# Mutations in a minibinder against a MarR family transcriptional regulator

The starting design was an 89-residue helical minibinder that rested its second and fourth helices against the target, a MarR family transcriptional regulator.

Target sequence: MTLIKIKRVYEDPEPTDGYRVLVDRLWPRGMKKEHLKYDAWEKGITPSSELRKWFHENPIGNWESFSAMYRKELETSEAVQDFLTKIKSYETITLLYASKEPVRNHARILQQFLETHLGES

Starting design: DSEEELEEILEDITENPDDYSEKLSQAADLLREKRENAASDEELIKFLKYLISILKEYRKRVGNEDADIYDDANEILKEAKEILKAAQS

The predicted pose of the binder on its target:
């Protein structure tokens, strides 16, 4: 079963990262294109524009609702189903994100969702 | 050179839609660097006026195609205009 890691884009790449996937909607500040080692930029599996904007109005207060809404978006997303199929062929993938928030970040929700749904047939 | 980087941003604006967000991020980084490192208010004002003109063109070309990119451009524009106003006062 595919191992799913998360890592900030600013951390050093490691050979054990496997397939490296940027999962932010916008390109990270302070990161030049030639300096980021990544294999794919999967904008389609990130939170919707409306959800992202609503969350940022009050990140702490909106986190629980954001988490529930993002999980619902992932459940019905064709892009997420396509991504699930793609990553089964890799031993390891690493989801890359820019946020300084170690807990209240969408990459953690995405990691948990993918881990749950890779076990399904 | 920051002016060369801004010109590259403008030249590249239509070739690759996935580059829009990367180029805007580059512009935001240049704004921050210039705010901290400009040799004079006159240099900063000149840079800001050019940056604002490029960001307006970028926003115009993105239009309604991508709300996240449009809003990001507006945020950078707002910041640049605020700094310009302060430097001119």

Binder helix 2 lay along the target loop containing L26, W27, P28, R29 and G30, and formed salt bridges with target K33 and K43. Helix 4 presented aspartates to target R25, R29, R52 and K53. All structures and outcomes here were computed rather than measured, so real binding may differ.

## 1. Y50R and D72E

Binder Y50, in helix 3, had no stable contact with the target, while D72, in helix 4, touched target L26 and paired with R29. Predicted binding was reduced. E72 kept these contacts and R50 stayed off the target, so the contacts did not explain the loss. The starting sequence remained the working design.

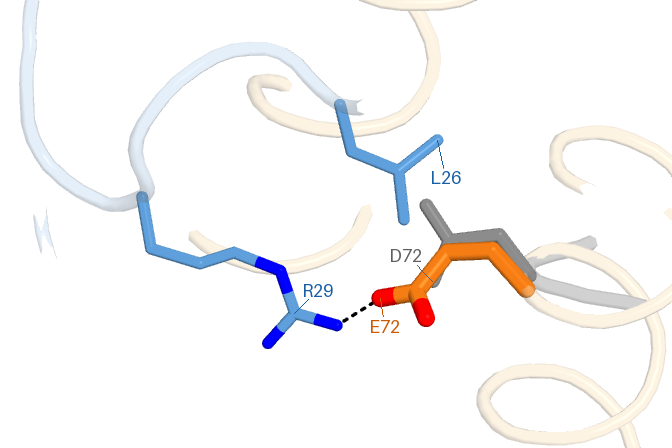
D72E beside target L26 and R29, with the old side chain in gray, the new one in orange and target residues in blue. Only one of the repeated predictions is pictured each time, with dashes for its possible hydrogen bonds; only those that persist from model to model count as bonds in the text.

## 2. D18A, D19E, S25D and D66E

In helix 2, D18 and D19 paired with target K43 and K33, respectively, and S25 lay against target W27 while hydrogen bonding to the P28 backbone. The binder's loop residue D66 grazed target R25. This variant was predicted to bind far more weakly and could not be placed reliably. Removing the charge at position 18 or putting a carboxylate beside the target's backbone may have contributed.

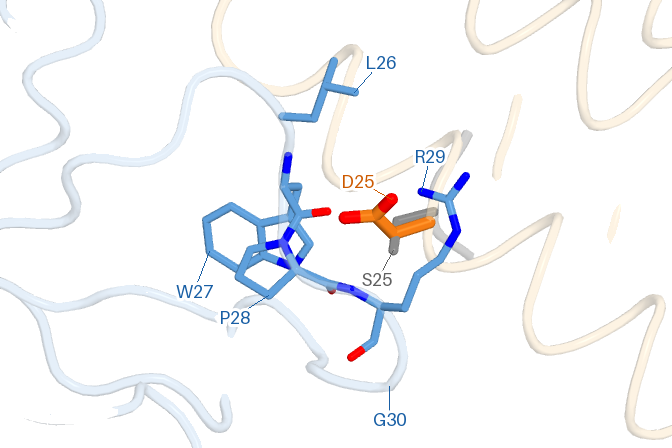
S25D laid onto the working design's pose, with target L26, W27, P28, R29 and G30.

## 3. D18E and S25A

These mutations lengthened the acid paired with target K43 and removed the serine hydroxyl beside target W27 and P28. Predicted binding was greatly reduced, with no dependable binding mode. An altered salt bridge, a lost hydrogen bond or their combination in this sequence could have been responsible.

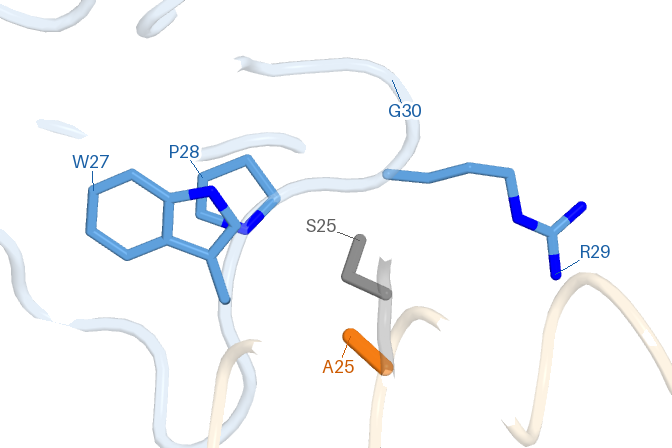
S25A near target W27, P28, R29 and G30.

## 4. E5Q, E22M, S25W and D68V

Binder E5, in helix 1, lay outside the interface. E22 touched target W27 and K33, S25 met target W27 and P28, and D68 engaged target R25, S49 and R52. Much weaker binding was predicted, and the binder's placement became uncertain. Tryptophan may have crowded the target loop, and valine could not supply the polar interactions of D68, though neither effect was isolated.

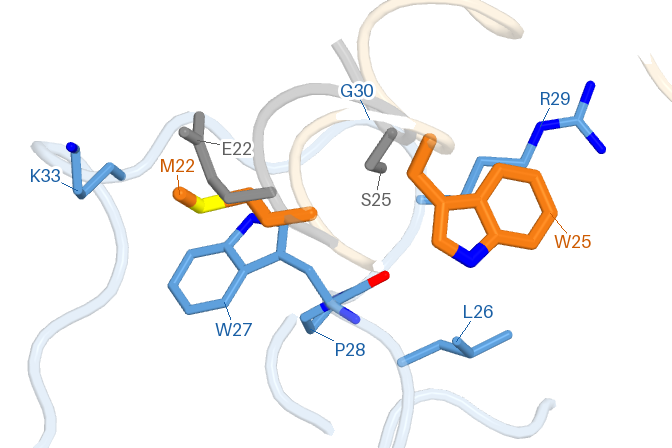
S25W and E22M with target L26, W27, P28, R29, G30 and K33.

## 5. S2A and D72Y

Binder S2, in helix 1, had no lasting partner on the target, whereas D72 contacted target L26 and R29. The variant was predicted to bind more weakly. A2 remained uninvolved, and Y72 lay against both target residues with a hydrogen bond to R29. That neutral interaction may have been a poor substitute for the salt bridge.

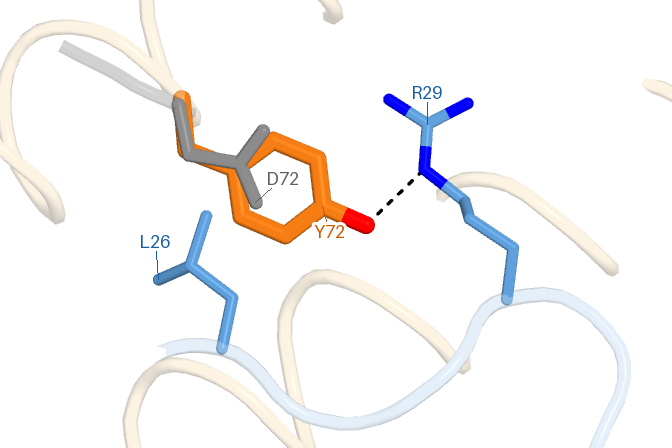
D72Y next to target L26 and R29.

## 6. S21A and I76E

S21, in helix 2, sat against target L26 and hydrogen bonded to the W27 backbone, while I76, in helix 4, only brushed target R29. Predicted binding was sharply reduced, and no well-defined complex emerged. The serine hydroxyl may have helped position helix 2, although losing the hydrophobic isoleucine could also have mattered.

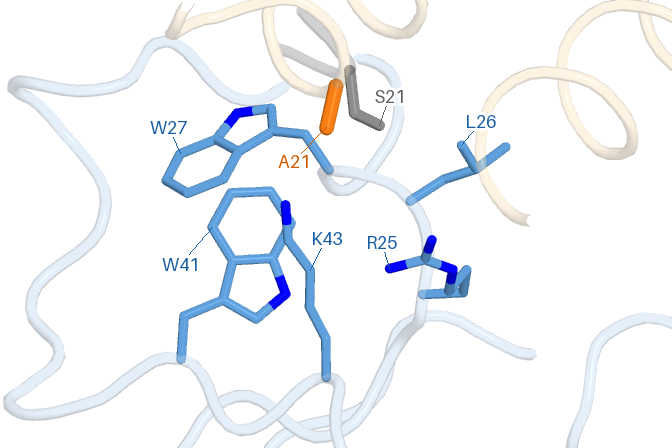
S21A among target R25, L26, W27, W41 and K43.

## 7. A28S and D68N

A28, in helix 2, rested against target R29. Binder D68 formed salt bridges with target R25 and R52 and a hydrogen bond with S49. The pair greatly reduced predicted binding and left the binder's orientation unresolved. Asparagine resembles aspartate but is neutral, which suggested that charge mattered at position 68, though the added polarity at position 28 was another possible cause.

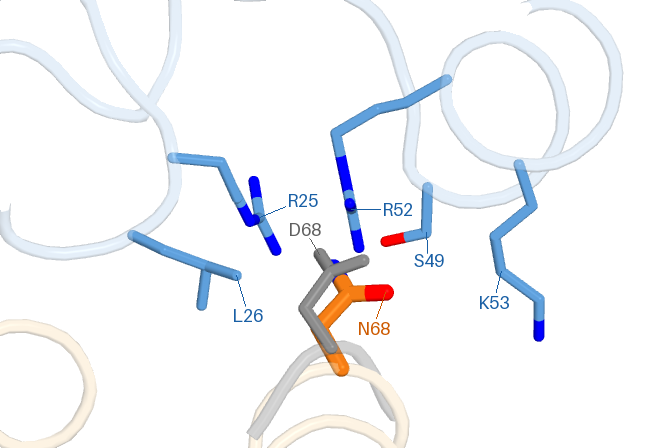
D68N laid onto the working design's pose, with target R25, L26, S49, R52 and K53.

## 8. S25V, A28D, D29S and D66Q

Binder S25, A28 and D29 lined the target loop from W27 to G30, with D29 hydrogen bonding to the G30 backbone. Binder D66 made marginal contact with target R25. Binding was predicted to be far weaker, and new contacts could not be assigned. Bulkier residues at positions 25 and 28 may have kept the helix from approaching the loop.

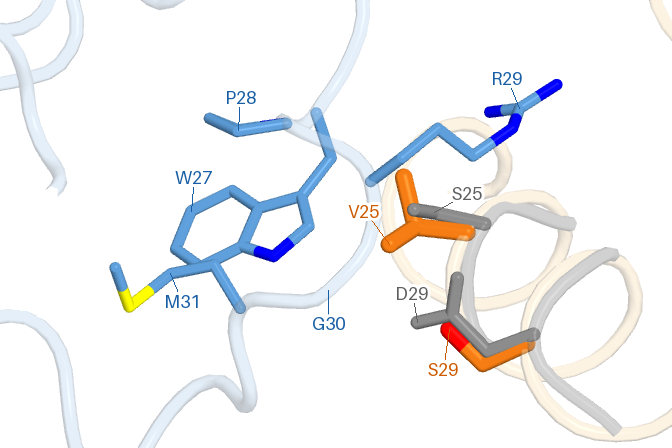
S25V and D29S superposed on the working design's pose, with target W27, P28, R29, G30 and M31.

## 9. E22W and A67E

Binder E22 lay against target W27 and K33, while A67, in helix 4, made no persistent contact. Predicted binding was improved, and this variant became the working design. W22 kept the same partners, and E67 gained a salt bridge with target K53. A larger nonpolar surface beside the target's tryptophan, the added charge pairing or both could have helped.

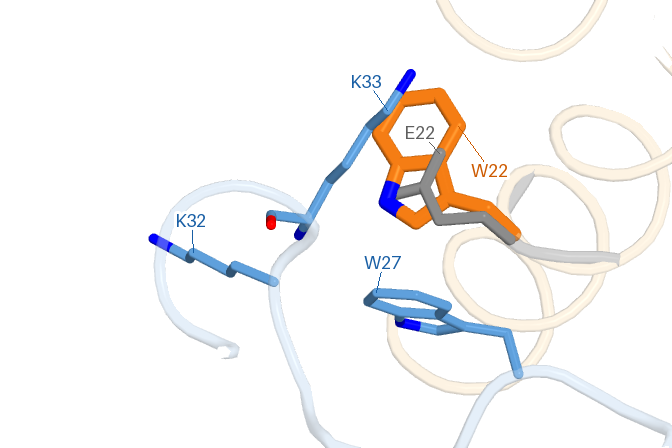
E22W beside target W27, K32 and K33.

## 10. T14M and D19E

T14 occupied a binder loop outside the interface, and D19 paired with target K33. Relative to the new working design, predicted binding was reduced. Neither M14 nor E19 held a stable contact. The missing salt bridge may have accounted for the decline, but it was unclear which mutation had disrupted it.

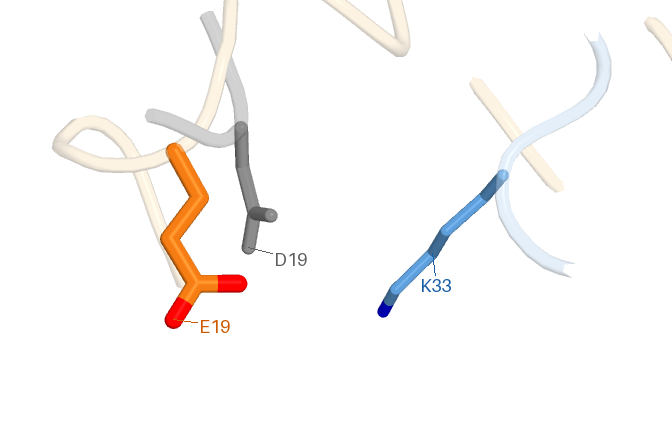
D19E with target K33.

## 11. W22I, S25A, K60S and Q88R

Binder W22 touched target W27 and K33, and S25 contacted target W27 and the P28 backbone. K60 in helix 3 and Q88 in helix 4 had no regular partners on the target. The variant was predicted to bind more tightly, and all four mutations were carried forward.

I22 retained the earlier contacts and also reached target W41, while A25 stayed against target W27 without the hydrogen bond to P28. Branched isoleucine may have fitted better among the target's tryptophans. S25A had also appeared in variant 3, so its effect there evidently depended on context or on the accompanying D18E.

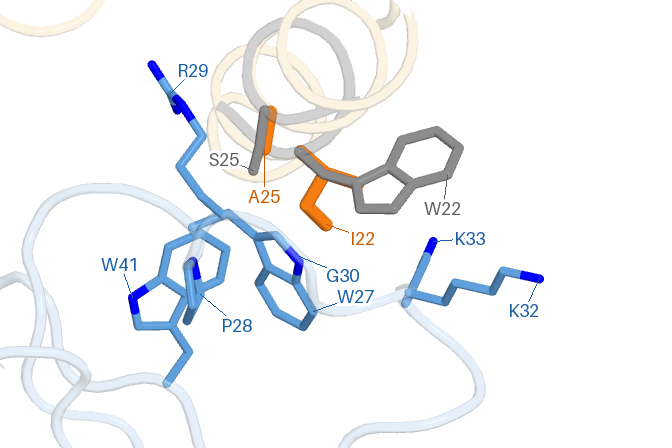
W22I and S25A with target W27, P28, R29, G30, K32, K33 and W41.

## 12. D19E and L30I

Binder D19 still paired with target K33, and L30, also in helix 2, did not engage the target. Predicted binding was improved, and the working design took both mutations. Unlike in variant 10, E19 kept the salt bridge, while I30 stayed out of contact. Glutamate's longer reach may have suited the altered helix, but no new contact explained the gain.

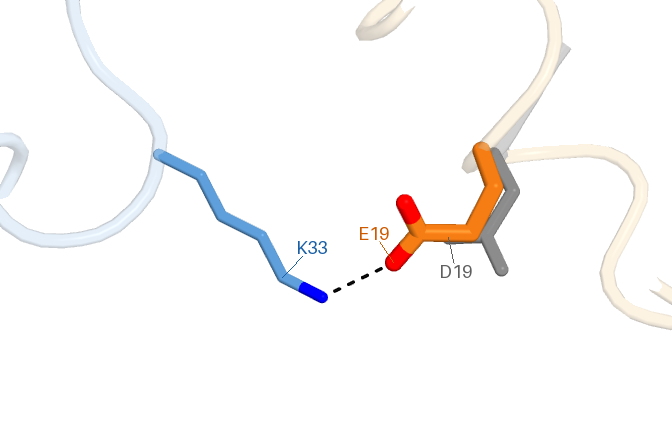
D19E alongside target K33.

## 13. D41K and D72E

Binder D41, in helix 3, was off the interface, and D72 contacted target L26 and R29. Predicted binding was essentially unchanged, so the working design was retained. Binder K41 made no stable contact, E72 preserved the aspartate's interactions, and binder E79 gained a salt bridge with target R29 without evident benefit. Either acid seemed acceptable at position 72, hinting that Y50R or the earlier background lay behind the loss in variant 1.

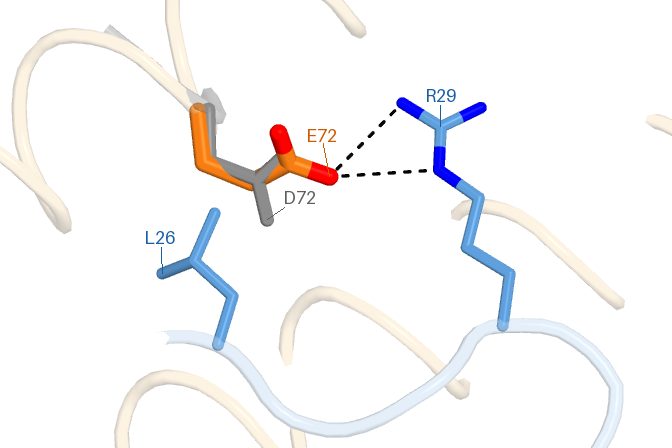
D72E with target L26 and R29.

## 14. E19W, A25S, D29F and D72W

Binder E19 paired with target K33, A25 touched target W27, D29 bonded to the target G30 backbone, and D72 met target L26 and R29. Predicted binding was greatly reduced, and the complex could not be modelled with confidence. Because serine had been tolerated at position 25, exchanging the acids for bulky aromatics at a basic surface was the likelier cause.

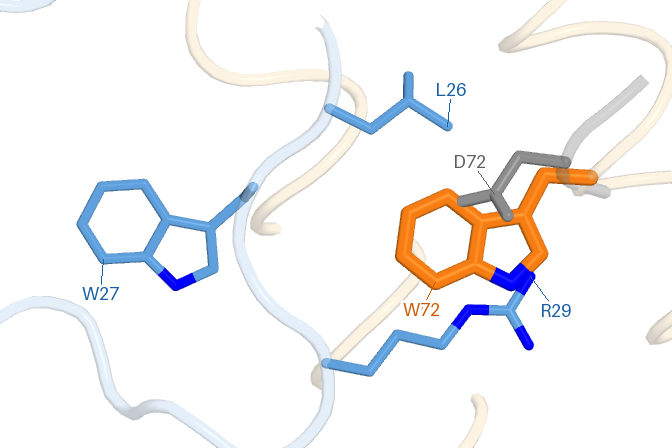
D72W near target L26, W27 and R29.

## 15. I54V and S89Q

Neither I54, in binder helix 3, nor the binder's terminal S89 consistently touched the target. The mutations left predicted binding about the same and were not kept. V54 and Q89 likewise stayed outside the interface, which probably explained the lack of effect.

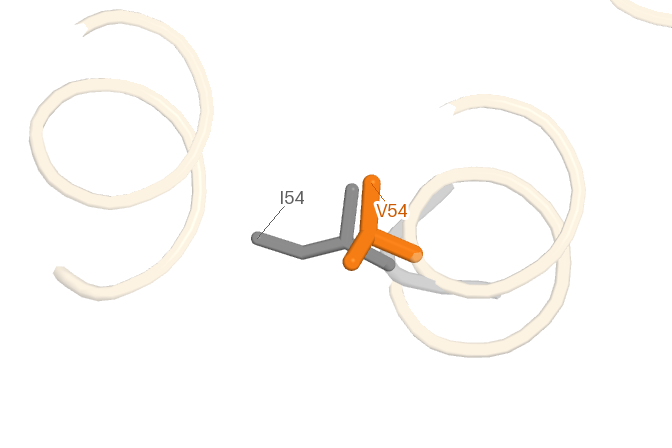
I54V, with no target residue close enough to be drawn.

## 16. S21D and I76F

Binder S21 contacted target L26 and the W27 backbone, and I76 lightly touched target R29. The variant was predicted to bind much more weakly, with no reliable placement. Together with variant 6, this suggested a need for a small, neutral hydrogen-bonding residue at position 21. Both variants also replaced I76, however, so the two positions could not be separated.

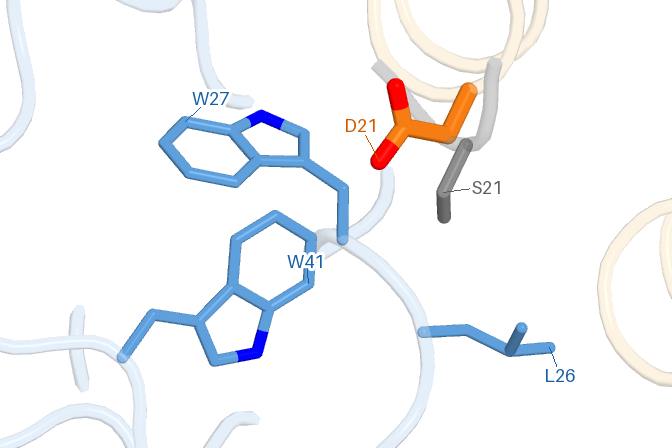
S21D beside target L26, W27 and W41.

## The final design and what the predictions favored

Variant 12 was the best overall and was predicted to bind far more tightly than the starting design, with a confidently modelled interface. It carried D19E, E22I, S25A, L30I, K60S, A67E and Q88R.

Final design: DSEEELEEILEDITENPDEYSIKLAQAADILREKRENAASDEELIKFLKYLISILKEYRSRVGNEDEDIYDDANEILKEAKEILKAARS

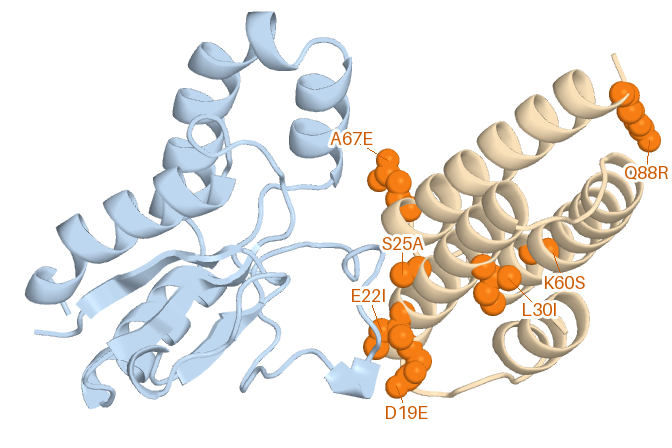
The final complex, with the target in pale blue, the binder in pale orange and side chains that differ from the start as orange spheres.

The predictions favored a helix 2 that fitted closely against the target loop. Isoleucine at binder position 22 supplied a nonpolar surface for target W27, K33 and W41. Small residues flanked it along the helix: serine at 21 for the backbone hydrogen bond, alanine or serine at 25, and alanine at 28. Binder D29 added a hydrogen bond to the target G30 backbone.

Around this patch, the predictions favored acids facing the target's basic residues. Binder D18 and E19 met target K43 and K33, E67 and D71 met target K53, and D68 met target R25 and R52, while either acid at binder position 72 could pair with target R29. Although mutations were always tested in groups, the computed results argued against removing the charge at 68 or 72, enlarging the side chains at 25 and 28, replacing S21 and I76 together, or trading the salt-bridging acids for aromatics.